Client: The target is Deaminase, from Actinomycetes: MRKVVVSQILSLDGRITGPGGDVMVMPFDDGFSDNNAELLRGAGTVLLGRTTFEGFRDYWPDVRDDPDQPELEREISRLNWAVDKVVVSDTLTAEDTEPWSATTRVVPRVQAHEVVRSLREEEGGDVVVFGSHVLWNDLLSHGLVDELHLLFGPGVVGTDGIPAFEDAAPARFRLLDVHRWEGSDLVRLRYAVHPA
The starting design is a nanobody, with both chains numbered sequentially from their first residue: QVQLVESGGGLVQPGGSLRLSCAASGFTSAIYGMAWFRQAPGKEREGVSWLWIIYGRATYVDSVKDRFTISRHNANNTVYLQMNMLKPEDTAIYYCAAMTSFGKITDESKYDYWGQGTQVTVSS

Folding the sequences together gives this model.
């Protein structure tokens, strides 16, 4: 059985962006990178929405061989090159997945739940969702998320920011772990998503 | 209202320094990248430096590498271009631009928002 693990950075008041989509309110620091590397080392599949995949595709491929990048960043890039990727999109084509086409499968939204259920029944590393808040909210509402890893940054964005939780029914989760990084204002909370 | 406001241009002697600023405000979409472009008289506009906002990674055209530094100031939503060892060929109008859709950071067509530009003149 493979776990479905969601990793989402957010503000203290639960926003994933600032007003007008300002991402500078989020500390994408060494703690954020360490968390991403940890999850990627254990991942059998990375599951992404279109927008997050495009961001990864446009940034990470060239980091692997960049001598000016720290080793942790280069490791994250190597892990992204190697890992099997599933992208949920009705619009992304196979050509749009270059340079990672050999490890990337594009599935339409109507198939997403069935693909996730099938992945959960396989053997191997976890199914990791990075960001992609529309996707993971949908999975959560259908009982297809096993853990939420919430990285809280130190800021308050306010009501004009995009909320991390959308259309969520009231729910309770069990705290698994709290983690802090030296030199970072991030706090990671790991929650189990289990039926009673 | 979406605005990109450049400042810090001016007249400088060869070998001198300037720091350009770009204040971004009023955006309703995520800013994924910010960049500086320049246009010299009679020439096409060209990219100078690019910053992935999310990742904090900078890229430069070869002619300015090691002389220019793009950076950001988290507290006031400002992106800077520190220009050192300026040469007469750096004379241009410098534009700040913002990318709000994912794409290759160096692809000018992905920059939806542009400032009015600030003049940099390096006298010979």
């Amino acid at each position: 059985m493979r776990k479905v693990v969601v990793s989402q950075i957010l503000s203290l008041d639960g926003r994933i962006t600032g007003p007008g989509g300002d991402v500078m309110v989020m500390p994408f620091d060494d703690g954020f990178s360490d968390n991403n590397a940890e999850l990627l080392r254990g991942a059998g599949t990375v599951l992404l929405g279109r927008t997050t995949f495009e961001g990864f595709r446009d940034y990470w491929p060239d980091v692997r061989d960049d001598p000016d990048q720290p080793e942790l960043e280069r490791e994250i890039s190597r892990l992204n090159w190697a890992v099997d990727k599933v992208v949920v999109s009705d619009t992304l084509t196979a050509e749009d997945t270059e340079p990672w086409s050999a490890t990337t499968r594009v599935v339409p939204r109507v198939q997403a739940h069935e693909v996730v259920r099938s992945l959960r029944e396989e053997e191997g590393g976890d199914v990791v969702v990075f960001g992609s808040h529309v996707l993971w909210n949908d999975l959560l509402s259908h009982g297809l998320v096993d853990e939420l890893h919430l990285l809280f940054g130190p800021g308050v964005v306010g009501t004009d920011g995009i909320p991390a939780f959308e259309d969520a029914a009231p729910a309770r989760f069990r705290l698994l772990d709290v983690h802090r990084w030296e030199g970072s204002d991030l706090v990671r909370l790991r929650y189990a998503v289990h039926p009673a | 209202q979406v605005q990109l406001v450049e400042s810090g241009g001016g007249l400088v002697q060869p070998g001198g320094s300037l720091r350009l600023s770009c204040a971004a405000s009023g955006f309703t979409s995520a800013i994924y990248g910010m960049a500086w472009f320049r246009q010299a008289p009679g020439k096409e506009r060209e990219g100078v430096s690019w910053l992935w906002i999310i990742y904090g990674r900078a890229t430069y055209v070869d002619s300015v590498k090691d002389r220019f530094t793009i950076s950001r100031h988290n507290a006031n939503n400002t992106v800077y271009l520190q220009m050192n060892m300026l040469k007469p060929e750096d004379t241009a109008i410098y534009y700040c631009a913002a990318m709000t859709s994912f794409g290759k950071i160096t692809d000018e067509s992905k920059y939806d928002y542009w400032g009015q530009g600030t003049q940099v003149t390096v006298s010979s």
Everything discussed here is computed, structures and outcomes alike: an interface score from a structure prediction model, not a laboratory assay, decides whether a variant counts as better or worse.

Client: The first variant is K104W, in CDR3. What does swapping a lysine for a tryptophan do there?

Consultant: Predicted affinity is lower, so the parent stays as it is. In the parent, K104 makes only slight contact with the target's D58. The model cannot place W104 reliably. A plausible reason is charge: lysine suits an acidic neighbour, while tryptophan is bulky and carries no charge.

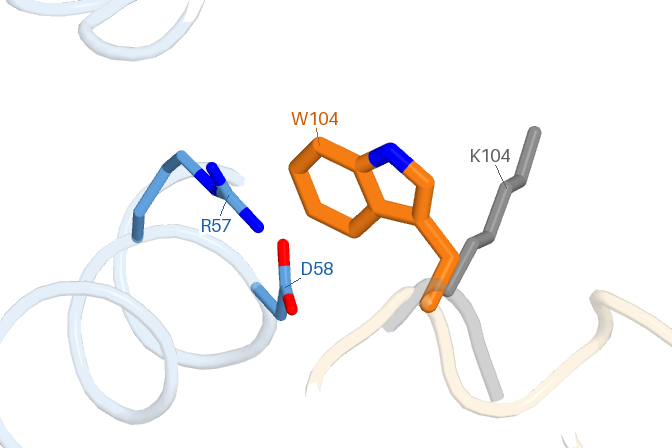
K104W in close-up, with the old side chain gray, the new one orange, and the target's R57 and D58 blue. The close-ups each come from a single predicted structure, whose polar contacts are dashed; the description keeps to bonds found in a majority of the models.

Client: Next is T28S, in CDR1. The hydroxyl stays and a methyl group goes. Does that matter?

Consultant: Hardly: predicted affinity is about the same, and the substitution is not carried forward. T28 lightly touches the target's G20 and G21, and S28 still touches G20. The two side chains are both small and polar, and the contact is slight either way, which probably explains the small effect.

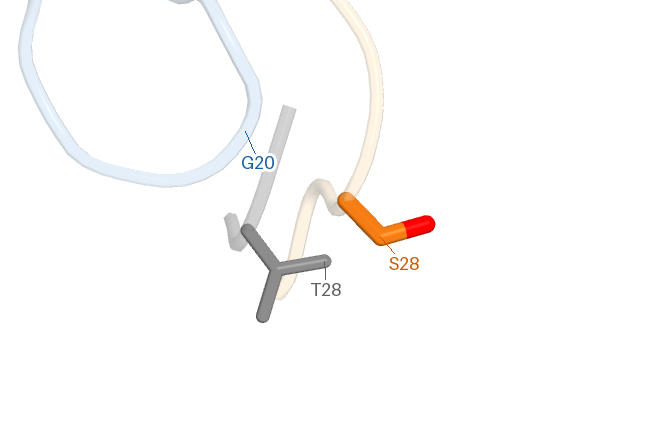
T28S in close-up, with the target's G20.

Client: F102M is in CDR3, and exchanges an aromatic ring for a flexible, still greasy chain. How does it fare?

Consultant: It is predicted to bind worse, and the parent is kept. F102 lies against the target's T51, E54 and G55. With methionine, the model no longer finds a dependable position for the side chain, and those contacts go. Hydrophobic character alone seems not to be enough here; the flat ring may be what holds the spot.

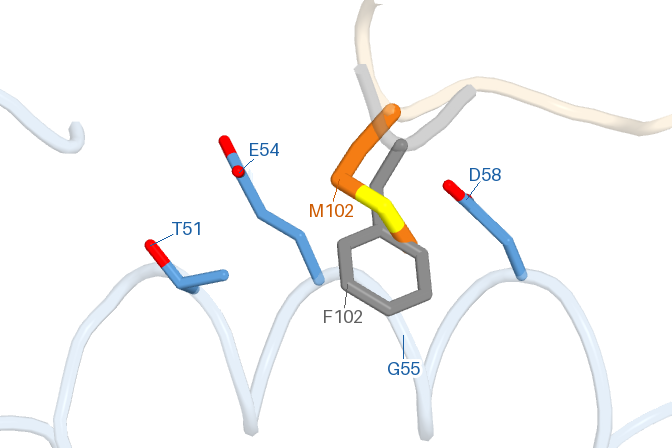
F102M in close-up, with the target's T51, E54, G55 and D58.

Client: What about F27P, in CDR1?

Consultant: This variant is less likely to bind, by the model, and F27 stays. The phenylalanine brushes the target's P19 and G20, whereas P27 has no trustworthy placement. Proline removes the aromatic ring and stiffens the backbone, and either change could be responsible.

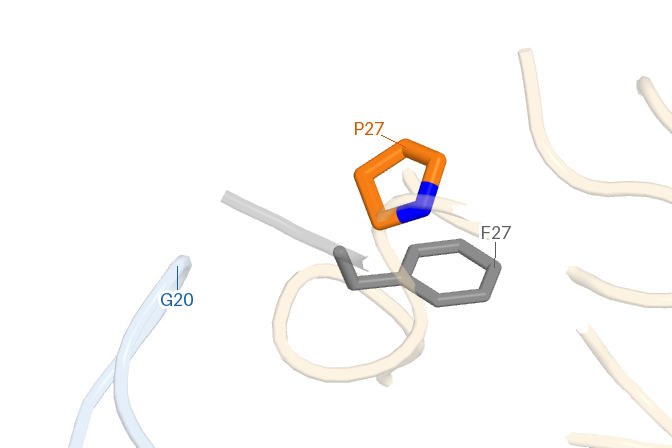
F27P in close-up, with the target's G20.

Client: T106E is in CDR3 and brings in a negative charge. What does the model say?

Consultant: Predicted affinity is higher, so T106E is carried forward into a new parent. The contacts do not give a direct reason, because neither T106 nor E106 steadily touches the target. One thing does change elsewhere: the binder's R57, in CDR2, gains a salt bridge with the target's D62 alongside the one it has with D66. That may contribute to the gain, but how E106 would bring it about is not shown.

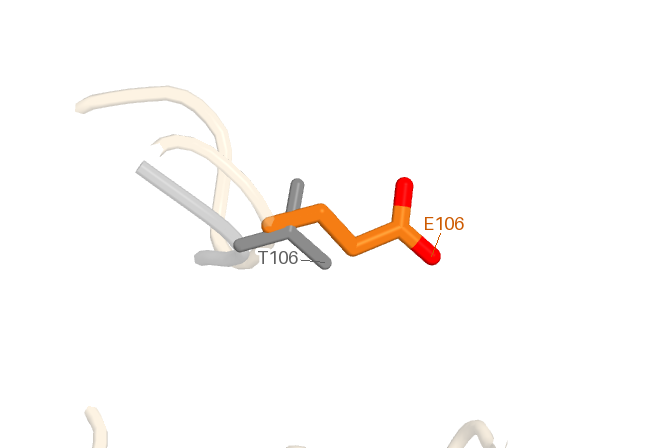
T106E in close-up, where no target residue lies close enough to be drawn.

Client: On the parent with E106, G103L puts a branched side chain where CDR3 has none. What happens?

Consultant: Predicted affinity is much lower, and G103 is retained. In the parent, the backbone of G103 hydrogen-bonds to the target's D58. The model has no confident position for L103, and that bond is lost. The likeliest reading is that there is little room for a side chain here.

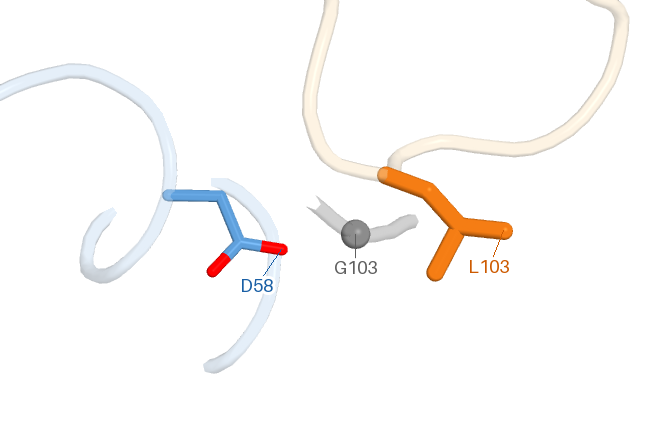
G103L in close-up, with the target's D58.

Client: R57K, in CDR2, keeps the positive charge. Is charge all that this position needs?

Consultant: Apparently not: the variant is predicted to bind worse, and the parent does not change. R57 packs against the target's Y59 and Q69 and forms salt bridges with both D62 and D66. K57 keeps Y59 and D66 but loses Q69 and D62. Two new hydrogen bonds appear elsewhere, from the binder's R72 to the backbone of the target's M24 and from the binder's N77 to the target's D22, yet they do not make up the difference. Arginine's larger charged group probably serves two acids better than lysine's single amine.

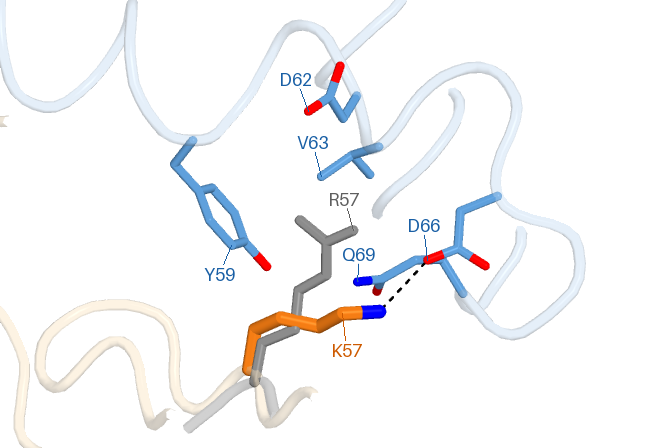
R57K in close-up, with the target's Y59, D62, V63, D66 and Q69.

Client: I53M, also in CDR2, trades one hydrophobic side chain for a more flexible one. Better, worse or neither?

Consultant: It is more likely to bind, by the model, and I53M joins T106E in the parent. The contacts do not explain why. Isoleucine touches the target's M24 only lightly, and so does methionine. The substitution fits a greasy neighbour, but so did the residue it replaces.

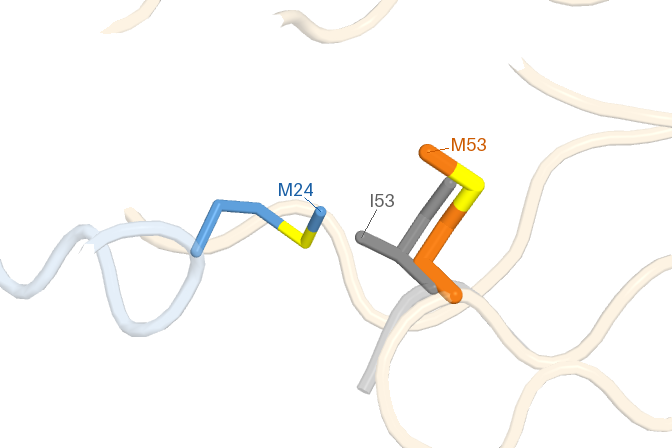
I53M in close-up, with the target's M24.

Client: M99K, in CDR3, replaces a hydrophobic side chain with a positively charged one. What does that do?

Consultant: Predicted affinity rises, and the parent now carries T106E, I53M and M99K. M99 has no steady contact with the target, while K99 forms a salt bridge with the target's D58. The binder's W52 and F102 also come to pack against D58. Pairing a positive charge with that acid is the natural explanation.

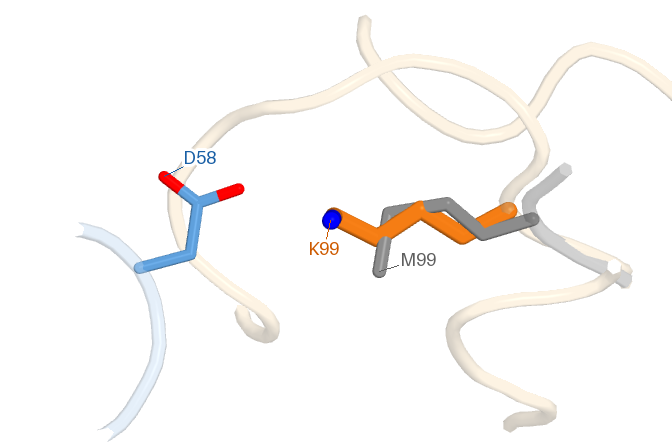
M99K in close-up, with the target's D58.

Client: Back to CDR2 for R57Y. Could an aromatic ring beside the target's Y59 stand in for the arginine?

Consultant: It is predicted to bind far worse, and R57 remains. The arginine's packing on the target's Y59 and Q69 and its salt bridges with D62 and D66 all disappear, and Y57 has no reliable placement. Tyrosine has no positive charge to offer the two acids, which probably accounts for much of the loss.

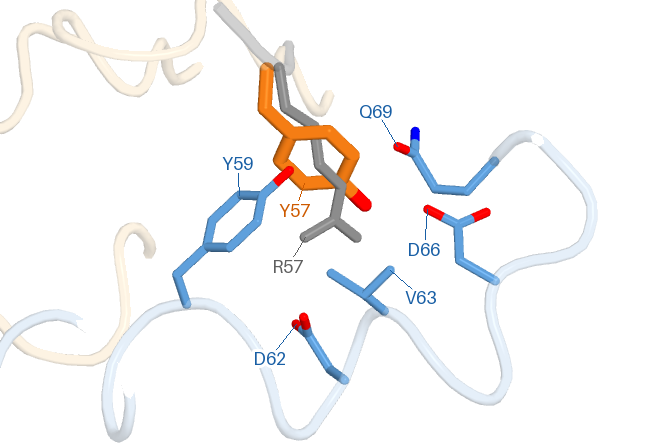
R57Y in close-up, with the target's Y59, D62, V63, D66 and Q69.

Client: W52L, in CDR2, keeps the side chain hydrophobic but removes the rings. What is the effect?

Consultant: Predicted affinity drops sharply, so the tryptophan stays. W52 packs against the target's D58 and Y59, and the model cannot settle L52 with any confidence. Leucine is smaller and not aromatic, so it likely makes a poor partner for Y59.

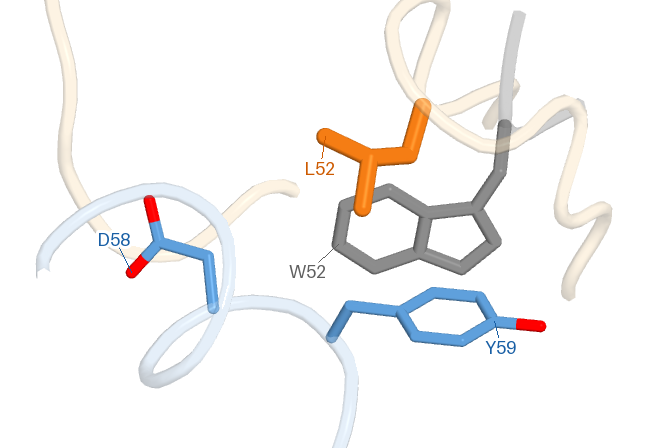
W52L in close-up, with the target's D58 and Y59.

Client: F102L returns to the CDR3 phenylalanine. Does leucine hold the position?

Consultant: Only in part: the variant is less likely to bind, by the model, and the parent keeps F102. The phenylalanine now packs on the target's T51, E54, G55 and D58, and L102 keeps only E54. As with methionine earlier, a hydrophobic side chain without the ring appears to cover too little.

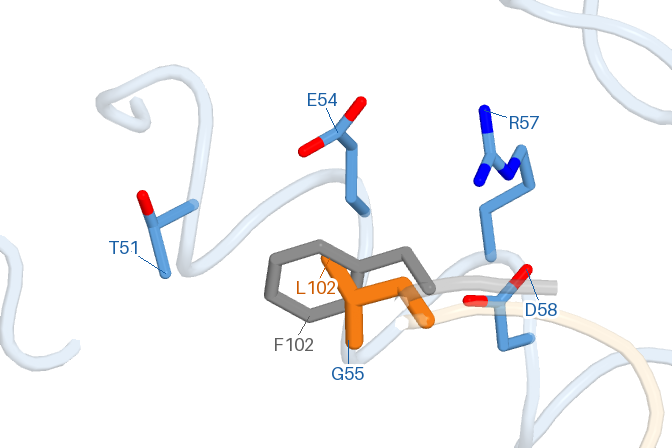
F102L in close-up, with the target's T51, E54, G55, R57 and D58.

Client: G103H puts a ring on the CDR3 glycine. What does the model make of it?

Consultant: Predicted affinity is far lower, and the glycine stays. This time the backbone hydrogen bond to the target's D58 survives, so losing that bond cannot be the reason. What goes is the packing of the binder's W52 on D58. Since leucine also fails here, added bulk is the likely common problem.

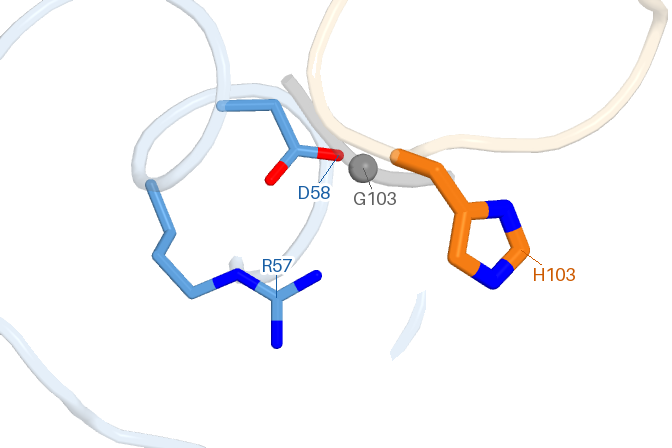
G103H in close-up, with the target's R57 and D58.

Client: T28I, in CDR1, exchanges the hydroxyl for a larger, greasy side chain. Any effect?

Consultant: Almost none: predicted affinity is about the same, and T28 is kept. Threonine and isoleucine both just touch the target's G20. With so slight a contact, the change in polarity seems to count for little.

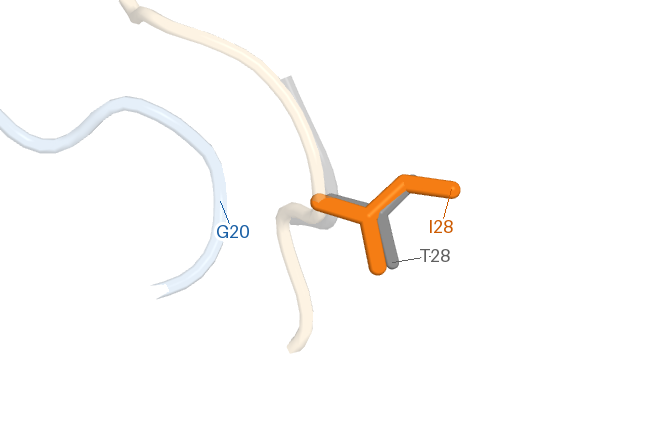
T28I in close-up, with the target's G20.

Client: And T28V, with a side chain close to threonine in size?

Consultant: This one is predicted to bind much worse, and the parent is unchanged. V28 loses the light touch on the target's G20, but so small a contact hardly accounts for so large a drop. Polarity does not explain it either, because isoleucine is just as greasy and is tolerated. The cause remains open.

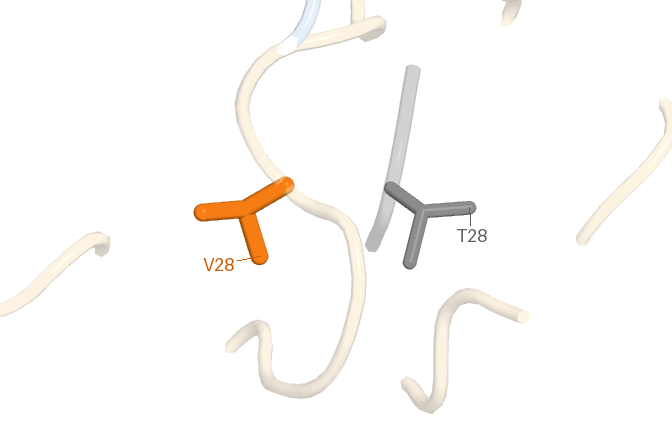
T28V in close-up, where no target residue lies close enough to be drawn.

Client: W52V tries a still smaller side chain at the CDR2 tryptophan. What follows?

Consultant: A much lower predicted affinity, so W52 is kept. V52 still packs on the target's Y59 but no longer reaches D58, and the binder's R57 loses its salt bridge with D62. Valine, like leucine, probably offers too little surface to replace the tryptophan.

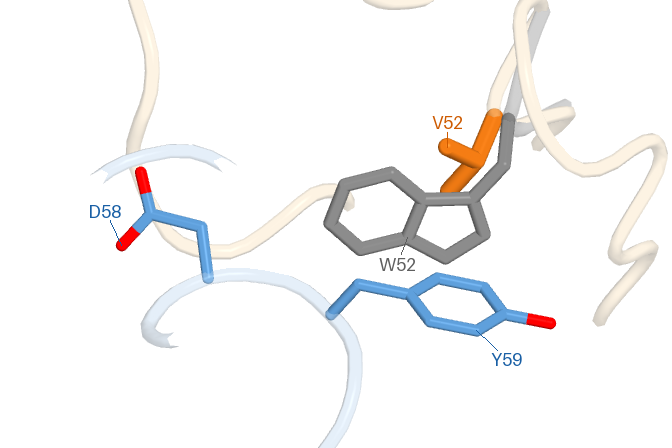
W52V in close-up, with the target's D58 and Y59.

Client: Y55F, in CDR2, removes a single hydroxyl. Is the ring sufficient?

Consultant: Not fully: the variant is predicted to bind worse, and Y55 stays. F55 packs on the target's Y59 and W60 just as tyrosine does, but the binder's W52 loses its packing on D58. The hydroxyl seems to matter, though its own contacts do not show how.

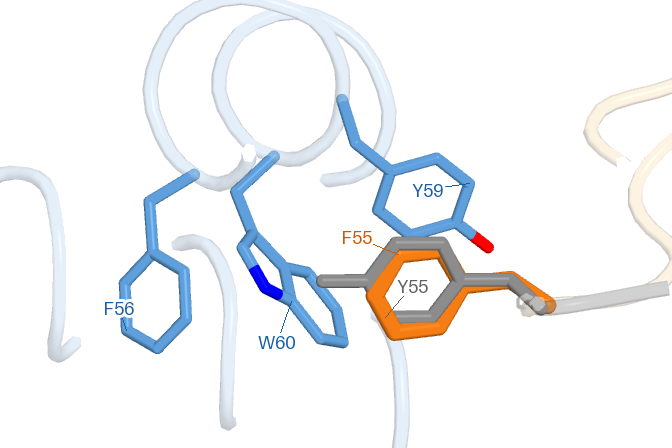
Y55F in close-up, with the target's F56, Y59 and W60.

Client: T28S was tried on the starting design. Does it behave differently on the present parent?

Consultant: No, predicted affinity is again about the same, and T28 stays. Both residues lightly touch the target's G20, so the similar size and polarity of serine and threonine again fit the result.

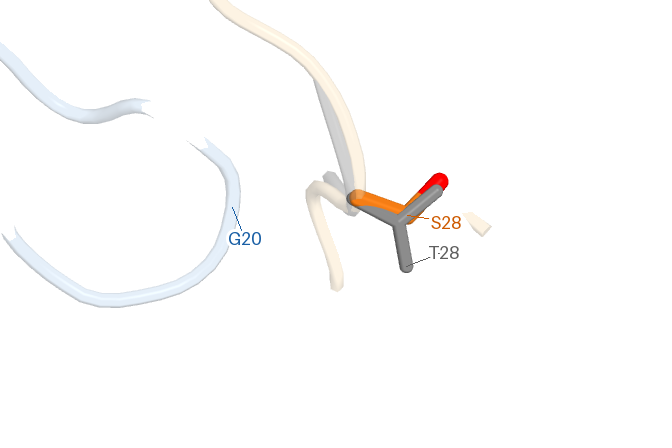
T28S on the present parent in close-up, with the target's G20.

Client: Which design comes out on top?

Consultant: The parent carrying I53M/M99K/T106E is the overall best. It is predicted to bind far better than the starting design, with its interface modelled at moderate confidence. Its sequence is: QVQLVESGGGLVQPGGSLRLSCAASGFTSAIYGMAWFRQAPGKEREGVSWLWMIYGRATYVDSVKDRFTISRHNANNTVYLQMNMLKPEDTAIYYCAAKTSFGKIEDESKYDYWGQGTQVTVSS

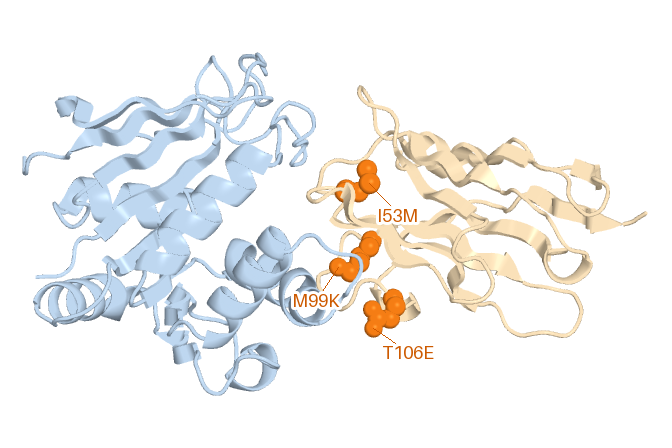
The whole final complex, with the target pale blue, the binder pale orange, and the side chains that differ from the start shown as orange spheres.

Client: What, then, does this target want from a binder?

Consultant: The predictions favor aromatic side chains against the target's helical stretch from T51 to W60. W52 and F102 do better than any of the smaller hydrophobic residues tried in their place, and Y55 does better than phenylalanine. They also favor positive charge facing the target's acids: arginine at 57 for D62 and D66, where lysine falls short, and lysine at 99 for D58. K104 is better left as lysine than made tryptophan, and G103 is best left without a side chain.

Around the target's G20 to F28, I54 packs on V23 and F28, though no substitution tests it. Methionine at 53 is favored over isoleucine, and glutamate at 106 over threonine, both for reasons the contacts leave unclear. Position 28 accepts serine or isoleucine without gain, but valine is best avoided, as is proline at 27. Above all, the predictions advise against trimming W52, removing the charge at 57 or adding bulk at 103.